Client: The target is the ribonuclease P protein component from Spirochaetes bacterium DG_61: MHGKKGEIFSRKERIGKQEDIKRLFERGSRYHSKQYTLILLENDLDRLRLAVSMRRKIGGSAVRNYEKRVCREFFRREQGRFGKGFDVLIIVKERTDNFHSSYAALRGLFNRGFHSYLTVHET

The starting design is a 93-residue minibinder: MTEAEKIVASILEDMFILVQILDDDDEKVLYNLLEEFKENGIEAARKLVEEFKKEYVGAGLELIYKLFEKMFKELTEEEFSEVADKTISFIEQ

The two are predicted to dock like this:
Amino acid sequence: MHGKKGEIFSRKERIGKQEDIKRLFERGSRYHSKQYTLILLENDLDRLRLAVSMRRKIGGSAVRNYEKRVCREFFRREQGRFGKGFDVLIIVKERTDNFHSSYAALRGLFNRGFHSYLTVHET
Amino acid sequence: MTEAEKIVASILEDMFILVQILDDDDEKVLYNLLEEFKENGIEAARKLVEEFKKEYVGAGLELIYKLFEKMFKELTEEEFSEVADKTISFIEQ
């Protein structure tokens, strides 16, 4: 069914966010664990930026908000370890059972991802 | 892995990531295109992709169209069916 252009696809705020996610999907380096996928892409900024994505079917709004908070808290605590100049996408694939184990999973994934990225992209 | 197996694996990874980052409207478009393939075959899916490209715009949709064009170009019908079945199963779980 064809919907109205303005309601479905022409909103400027969607285009802006979608363009950031599009670049990450198309150009980013991907690293996987059971609970998370990490996608890294160099940016021209002097900072790290974070996006968190997950399917709506992972849970209701409370569950999804909690999963975002787990990722954001990890990022807040750990971003100094990973340098600058990256856009970072975390895809949450499974719910968190306990904060500590998810935090450790993120830390392991970020360590592997950034190490692999920097090794592959050296001249 | 053979080159064909690498291509299928790469496309499946793209599909699974795409399902996890699309908004609800764009996921529905993806689902409809895969179902069209399953119901009516690859040429019907190709025609529906071309119709959707004329009617719908957006960054997420561009990713869907590009991935379908890659599939039309690089996959046999059997490989396309494998990708479609696994992606639909993932969407529906």
């Amino acid at each position: 069914m064809h919907g109205k252009k303005g309601e479905i696809f022409s909103r400027k705020e969607r285009i802006g966010k979608q363009e950031d996610i599009k670049r990450l999907f198309e150009r980013g380096s991907r690293y996987h664990s059971k609970q998370y996928t990490l996608i890294l892409l160099e940016n021209d900024l002097d900072r790290l930026r974070l996006a968190v994505s997950m399917r709506r079917k992972i849970g209701g709004s409370a569950v999804r908000n909690y999963e975002k908070r787990v990722c954001r808290e990890f990022f807040r605590r750990e971003q100094g370890r990973f340098g600058k100049g990256f856009d970072v996408l975390i895809i949450v694939k499974e719910r968190t059972d306990n904060f500590h184990s998810s935090y450790a999973a993120l830390r392991g994934l970020f360590n592997r991802g950034f190490h692999s990225y920097l090794t592959v992209h050296e001249t | 892995m053979t080159e064909a197996e690498k291509i299928v694996a790469s496309i499946l990874e793209d599909m699974f990531i795409l399902v996890q980052i699309l908004d609800d409207d764009d996921e529905k478009v993806l689902y409809n295109l895969l179902e069209e393939f399953k119901e009516n075959g690859i040429e019907a899916a190709r025609k529906l992709v071309e119709e959707f490209k004329k009617e719908y715009v957006g960054a997420g949709l561009e990713l869907i169209y590009k991935l379908f064009e890659k599939m039309f170009k690089e996959l046999t019908e059997e490989e396309f069916s494998e990708v479609a079945d696994k992606t639909i199963s993932f969407i529906e779980q």

Where does it sit?

Consultant: Every structure and outcome here comes from a model's prediction, and none from an experiment. The binder lies across a target helix carrying Gln18, Ile21, Lys22, Phe25 and Glu26, strands carrying Arg30, His32, Ile39 and Ile91, and the stretch from Met54 to Lys57. The site offers hydrophobic side chains among many positive charges. The binder meets it mainly with its first and fourth helices, helped by its second and fifth.

Client: The first step changes binder Asp23 to Glu and Ala59 to Gly. Asp23 forms a salt bridge with target Arg14, and Ala59 rests against target Gln18, Glu19 and Lys22. What happens?

Consultant: The variant is predicted to bind better and becomes the running best. Glu23 only grazes Arg14, and Gly59 only grazes Gln18, while binder Tyr56 picks up target Lys5. Both edited positions lose contact, so the contacts don't readily explain the gain.

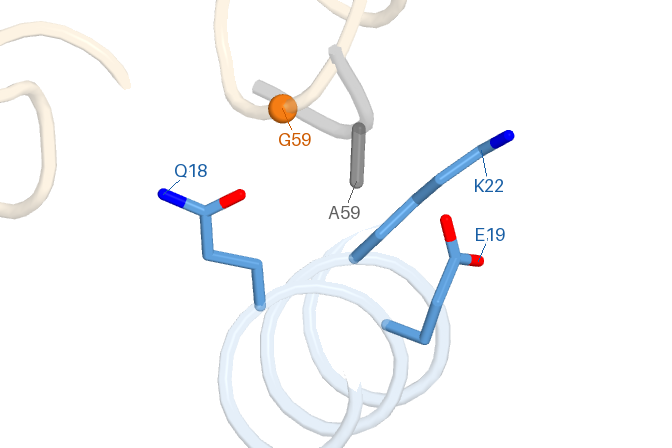
Ala59 to Gly beside target Gln18, Glu19 and Lys22, with the old side chain gray, the new one orange and target residues blue. Throughout, dashed lines are the polar contacts of just the one model drawn; a bond that most other predictions lack is treated as absent in the text.

Client: Next are two binder loop edits, Tyr56 to Asp and Gln93 to Trp. Tyr56 touches target Lys5, and Gln93 makes a backbone hydrogen bond with target Lys57.

Consultant: Predicted affinity decreases sharply, and neither edit is kept. The binder has no reliable placement, so there are no new contacts to read. Losing an aromatic ring or adding a bulky one at the chain's end could each be responsible.

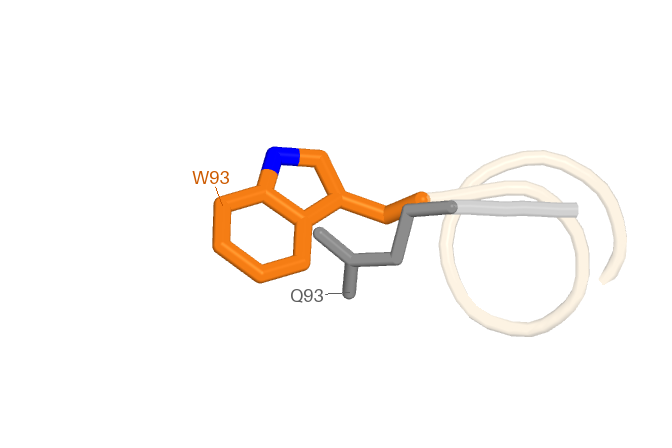
Gln93 to Trp, laid onto the earlier pose, with no target residue near enough to draw.

Client: What about Gln20 to Ser in the binder's first helix, with Gly59 to Ala? Gln20 lies against target Arg55 and Ile91, while Gly59 just brushes target Gln18.

Consultant: This scores above the running best and replaces it. Ser20 nestles against target Met54, and their backbones form a hydrogen bond. Ala59 regains Gln18, Glu19 and Lys22. Binder Ile17 also reaches target Ile91, and binder Phe90 meets Arg55, although binder Val19 and Glu27 lose Arg55 and Tyr56 loses Lys5. A small residue at 20 may let the backbones approach, but the restored alanine could matter as much.

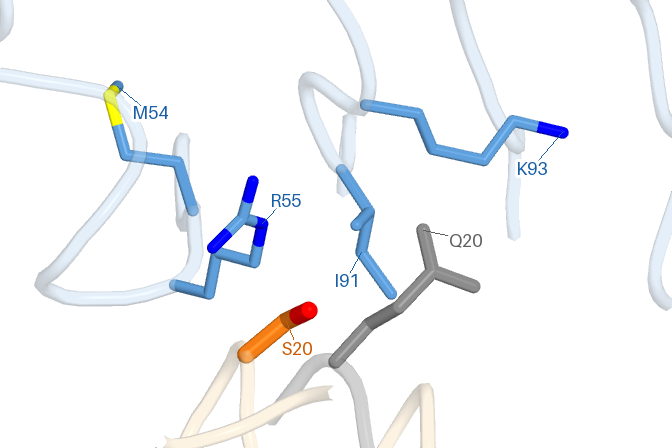
Gln20 to Ser with target Met54, Arg55, Ile91 and Lys93.

Client: Now Asp14 to Tyr and Phe52 to Asp. Binder Asp14 sits against target Phe25 and pairs with target Arg30. Phe52, in the third helix, has no lasting contact with the target.

Consultant: The pair is predicted to weaken binding greatly and is dropped. No dependable complex emerges. Tyrosine cannot supply the charge that pairs with Arg30, and replacing a hydrophobic ring with aspartate might also disturb the binder's fold.

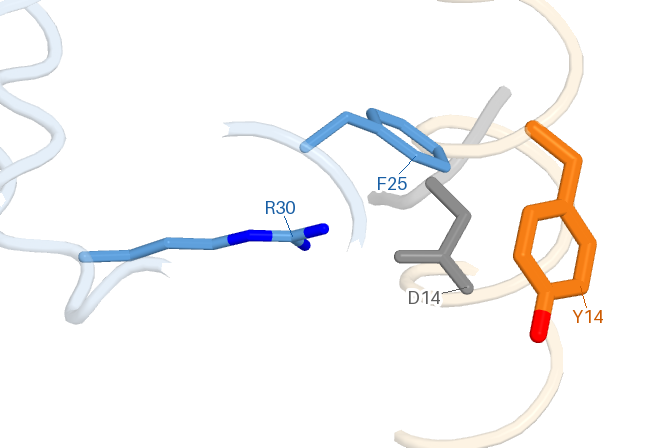
Asp14 to Tyr, laid onto the earlier pose, with target Phe25 and Arg30.

Client: Suppose we change that same Asp14 to Ile, along with Val29 to Gln, a second-helix position that doesn't consistently reach the target?

Consultant: Predicted binding is much reduced, again with an uncertain placement, so the running best stands. Both Asp14 replacements remove the acid facing target Arg30, which suggests the salt bridge matters. Each comes with another edit, though, so that remains an inference.

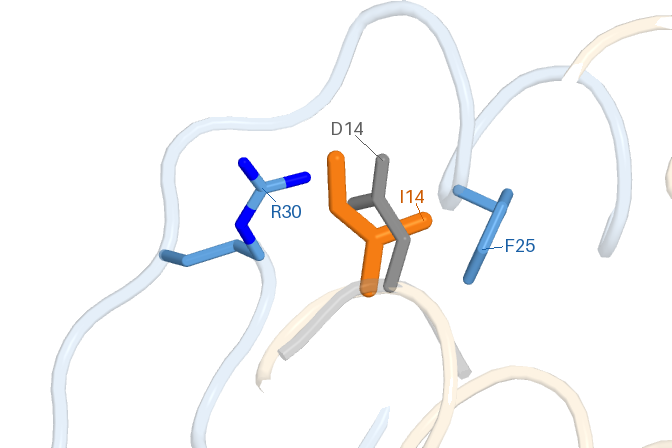
Asp14 to Ile with target Phe25 and Arg30.

Client: Then there is Tyr56 to Leu with Glu62 to Trp. Binder Tyr56 now has no stable partner on the target, and Glu62, in the fourth helix, forms a salt bridge with target Lys22.

Consultant: The variant scores far below the running best and is set aside. Its position on the target is unresolved. Tryptophan gives up the charge pairing with Lys22, a plausible cost, but Tyr56 may also have a role within the binder.

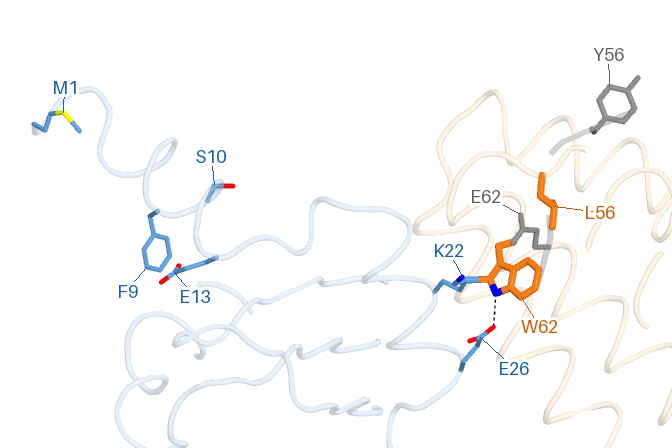
Glu62 to Trp and Tyr56 to Leu, with target residues including Phe9, Glu13, Lys22 and Glu26.

Client: How do Val19 to Gly and Gln93 to Val fare? Binder Val19 skims target Arg55, and Gln93 skims target Arg55 and Lys57.

Consultant: They are predicted to bind much worse, and both are discarded. Gly19 still skims Arg55, while Val93 has no persistent contact. Such small interface changes explain little. Glycine may destabilize the first helix, since its flexibility makes a helix costly to form.

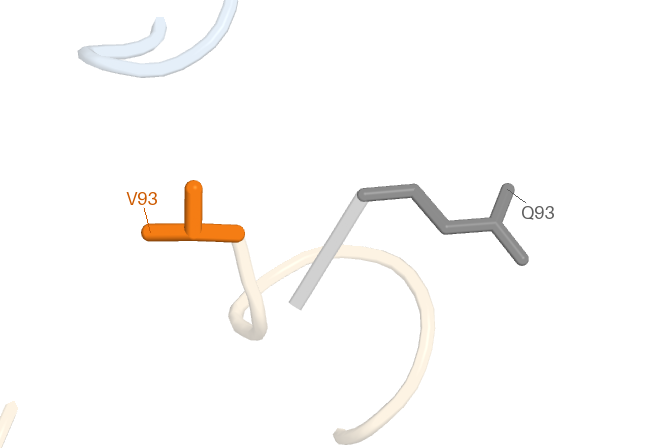
Gln93 to Val, with the old binder laid onto the new pose and no target residue within drawing range.

Client: And Asp26 to Trp with Phe52 to Met? Binder Asp26, in the second helix, lightly contacts target Arg14 and Gln18. Phe52 has no regular target partner.

Consultant: Predicted affinity decreases steeply, so neither carries forward. The binder settles differently, Trp26 only brushes target Phe9, and Met52 stays out of contact. Binder Ser20 loses its backbone bond to target Met54, so the repositioning may be what costs the design.

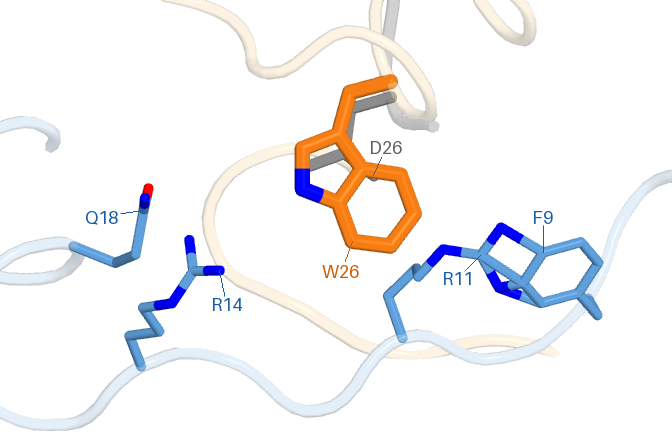
Asp26 to Trp with target Phe9, Arg11, Arg14 and Gln18.

Client: The next step is Ser20 to Thr and Ile91 to Asp. Binder Ser20 has that close approach to target Met54, and the binder's own Ile91, in the fifth helix, grazes target Lys57.

Consultant: This is predicted to weaken binding severely and isn't kept. The model finds no convincing arrangement. Threonine's extra methyl group might crowd the approach to Met54, or aspartate might remove hydrophobic support from the fifth helix.

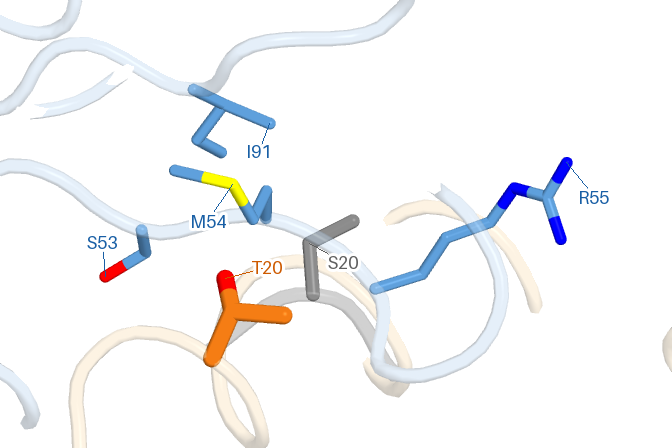
Ser20 to Thr, laid onto the earlier pose, with target Ser53, Met54, Arg55 and Ile91.

Client: What of Ile17 to Ser with Glu55 to Leu? Binder Ile17 fits against target Phe25, Arg30, Ile39 and Ile91. Glu55, in the third helix, makes no sustained target contact.

Consultant: The design scores well below the running best, which stays. No trustworthy pose is found. The likelier cause is Ser17, since a small polar side chain would leave that largely hydrophobic patch uncovered, though Leu55 can't be excluded.

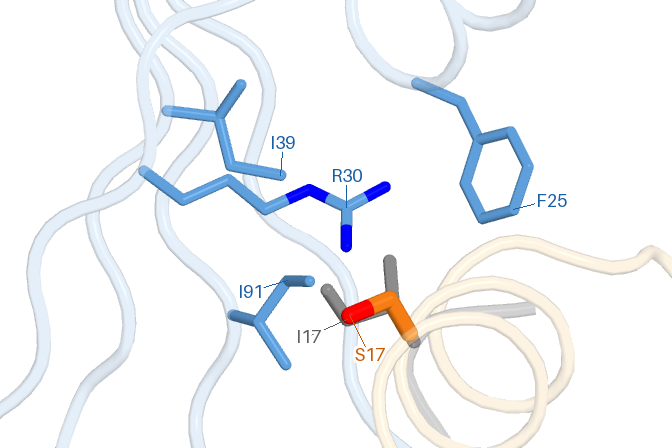
Ile17 to Ser, laid onto the earlier pose, with target Phe25, Arg30, Ile39 and Ile91.

Client: Now Asn32 to Ala in the binder's second helix, and Gly60 to His in its fourth. Neither old residue holds a contact with the target.

Consultant: Predicted binding is improved, making this the running best. Ala32 remains off the interface, but His60 rests against target Gln18 and Ile21. It probably fills space that glycine leaves empty. Alanine also suits helices better than asparagine, so either edit may contribute.

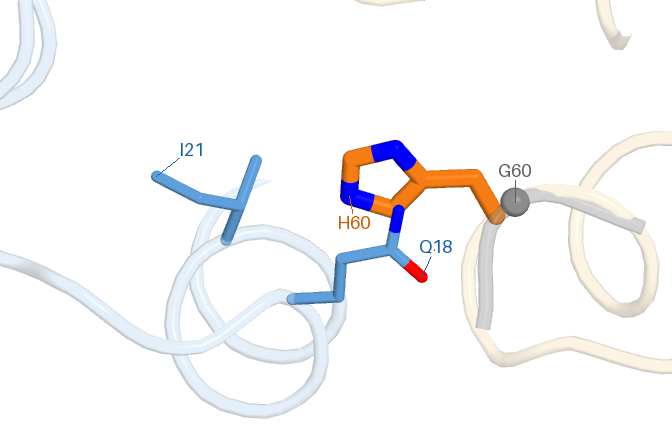
Gly60 to His with target Gln18 and Ile21.

Client: Next, Asp24 to Asn and Phe90 to Tyr. Binder Asp24 forms a salt bridge with target Arg56, and Phe90 leans on target Arg55.

Consultant: Predicted affinity increases, and both edits join the running best. Asn24 stays against Arg56 with a hydrogen bond, Tyr90 keeps the contact with Arg55, and binder Gln93 gains a backbone hydrogen bond to Arg55. A neutral polar partner appears sufficient for Arg56 here, although the gain can't be assigned to one edit.

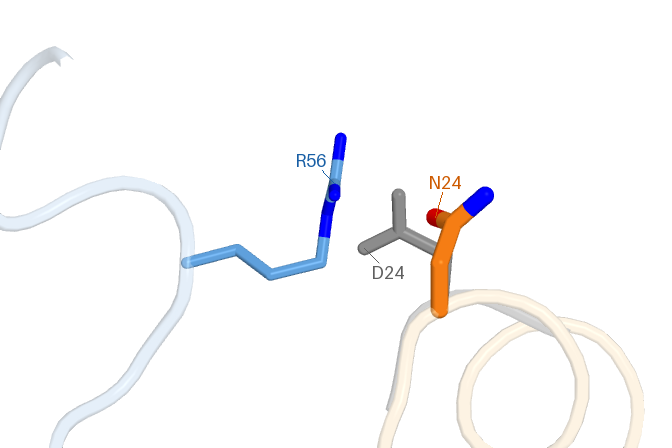
Asp24 to Asn with target Arg56.

Client: How about Ile17 to Leu with Ser20 to Asn? In this design, binder Ile17 touches target Phe25, Arg30 and Ile39. Ser20 bonds to the backbone of target Met54 and also touches target Ile91.

Consultant: The variant is predicted to bind far worse and is dropped. Leu17 keeps Phe25 and Arg30 but misses Ile39. Asn20 keeps the backbone bond and Ile91, yet no longer nestles against Met54. Binder Ile21 gains target Ser53 and Ile91, but binder Glu62 nears the like-charged target Glu19, and His60 loses a hydrogen bond to target Gln18. Exact shape seems to matter along the first helix.

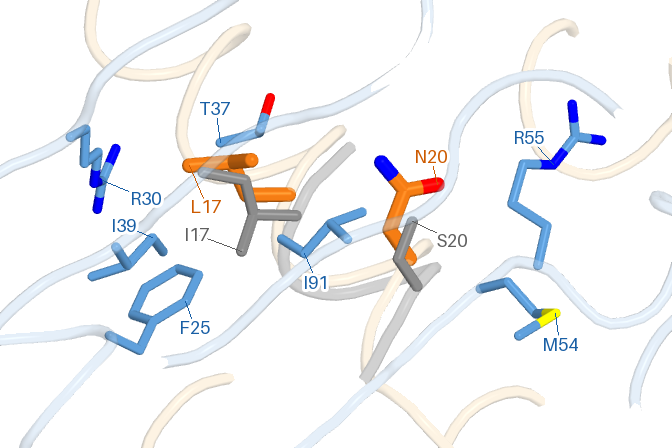
Ile17 to Leu and Ser20 to Asn, with target residues including Phe25, Arg30, Ile39, Met54 and Ile91.

Client: Then Asn24 to Phe and Glu27 to Tyr. Both binder residues engage target Arg56, Asn24 by a hydrogen bond and Glu27 by a salt bridge.

Consultant: Predicted binding is heavily reduced, leaving the running best as it is. Phe24 hardly reaches Arg56, though Tyr27 lies against it. Binder Ser20 loses target Met54, and Tyr90 replaces Gln93 in making a backbone bond to target Arg55. The two rings may be too bulky, displacing the neighboring first helix.

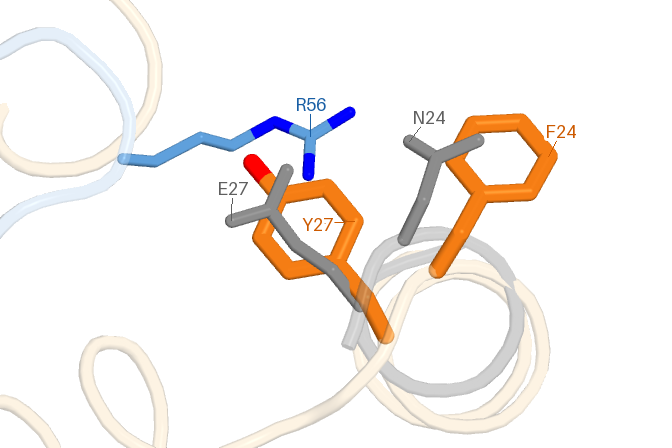
Asn24 to Phe and Glu27 to Tyr with target Arg56.

Client: What about Glu27 to Gln and His60 to Leu? Binder Glu27 has that salt bridge to target Arg56. His60 touches target Gln18 and Ile21 and hydrogen-bonds to the Gln18 backbone.

Consultant: These are predicted to strengthen binding, and they give a new running best. Gln27 only grazes Arg56, and Ser20 loses target Ile91, but Leu60 lies against target Gln18, Ile21 and now Lys22. Leucine may suit Ile21 and the nonpolar stems of its neighbors well enough to offset the lost polar contacts.

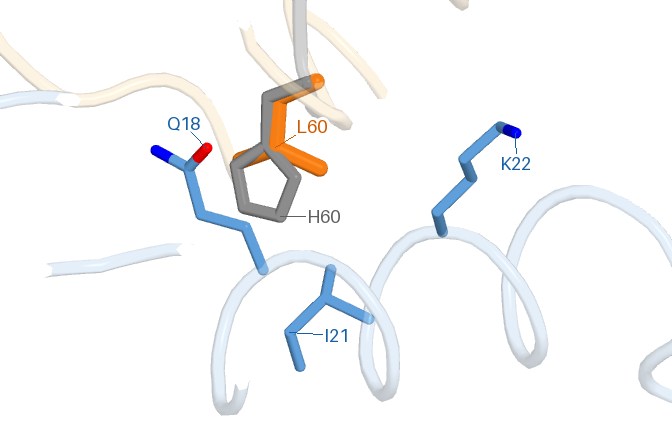
His60 to Leu, with the old binder laid onto the new pose, beside target Gln18, Ile21 and Lys22.

Client: And Ile17 to Phe with Ile21 to Trp? Binder Ile17 contacts target Phe25, Arg30, Ile39 and Ile91, and binder Ile21 meets the target's own Ile21.

Consultant: Predicted affinity decreases greatly, and neither is kept. The complex has no well-defined arrangement. Large rings probably overfill the space that the isoleucines fit.

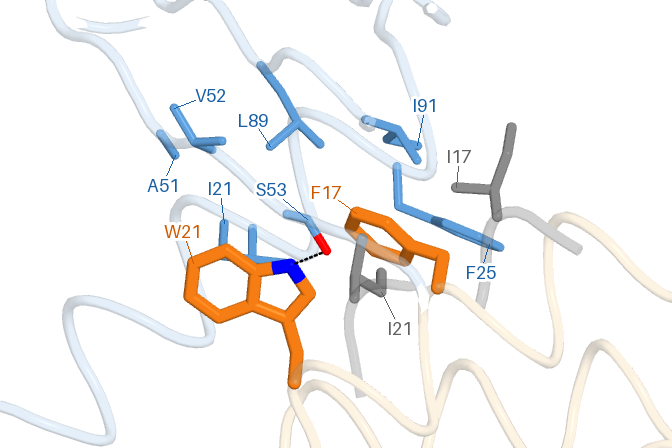
Ile17 to Phe and Ile21 to Trp, with target residues including Ile21, Phe25, Ser53, Leu89 and Ile91.

Client: Which design is best overall?

Consultant: The one from the Gln27 and Leu60 step, which also carries Ser20, Glu23, Asn24, Ala32 and Tyr90. It has a confidently modelled interface and is predicted to bind far better than the start: MTEAEKIVASILEDMFILVSILENDDQKVLYALLEEFKENGIEAARKLVEEFKKEYVGALLELIYKLFEKMFKELTEEEFSEVADKTISYIEQ

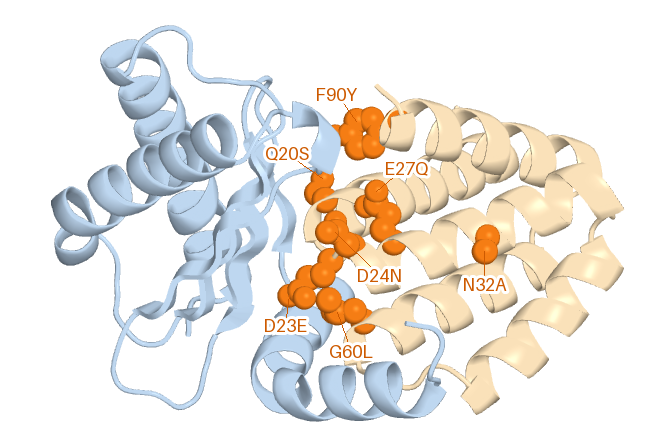
The final complex, with the target pale blue, the binder pale orange and side chains that differ from the start as orange spheres.

Client: So what does this target want from a binder?

Consultant: The predictions favor snug aliphatic side chains at the center. Binder Ile17, Leu18 and Leu63 cover target Phe25, with Ile17 also reaching Ile39 and Ile91, while binder Ile21 and Leu60 meet target Ile21. Around them, they favor matched charges: binder Glu13 and Asp14 at target Arg30, Glu62 at target Lys22, and Lys66 at target Glu26. Small residues fit at binder positions 20, beside target Met54, and 59, beside target Gln18. Neutral Asn24 suffices at target Arg56, and aromatic Tyr90 accompanies target Arg55.

Since all edits come in pairs, the cautions are inferences. The predictions argue against replacing Ile17, removing the acids at 14 or 62, enlarging Ser20, putting glycine in the first helix, and adding bulky rings at 21, 24 or 26.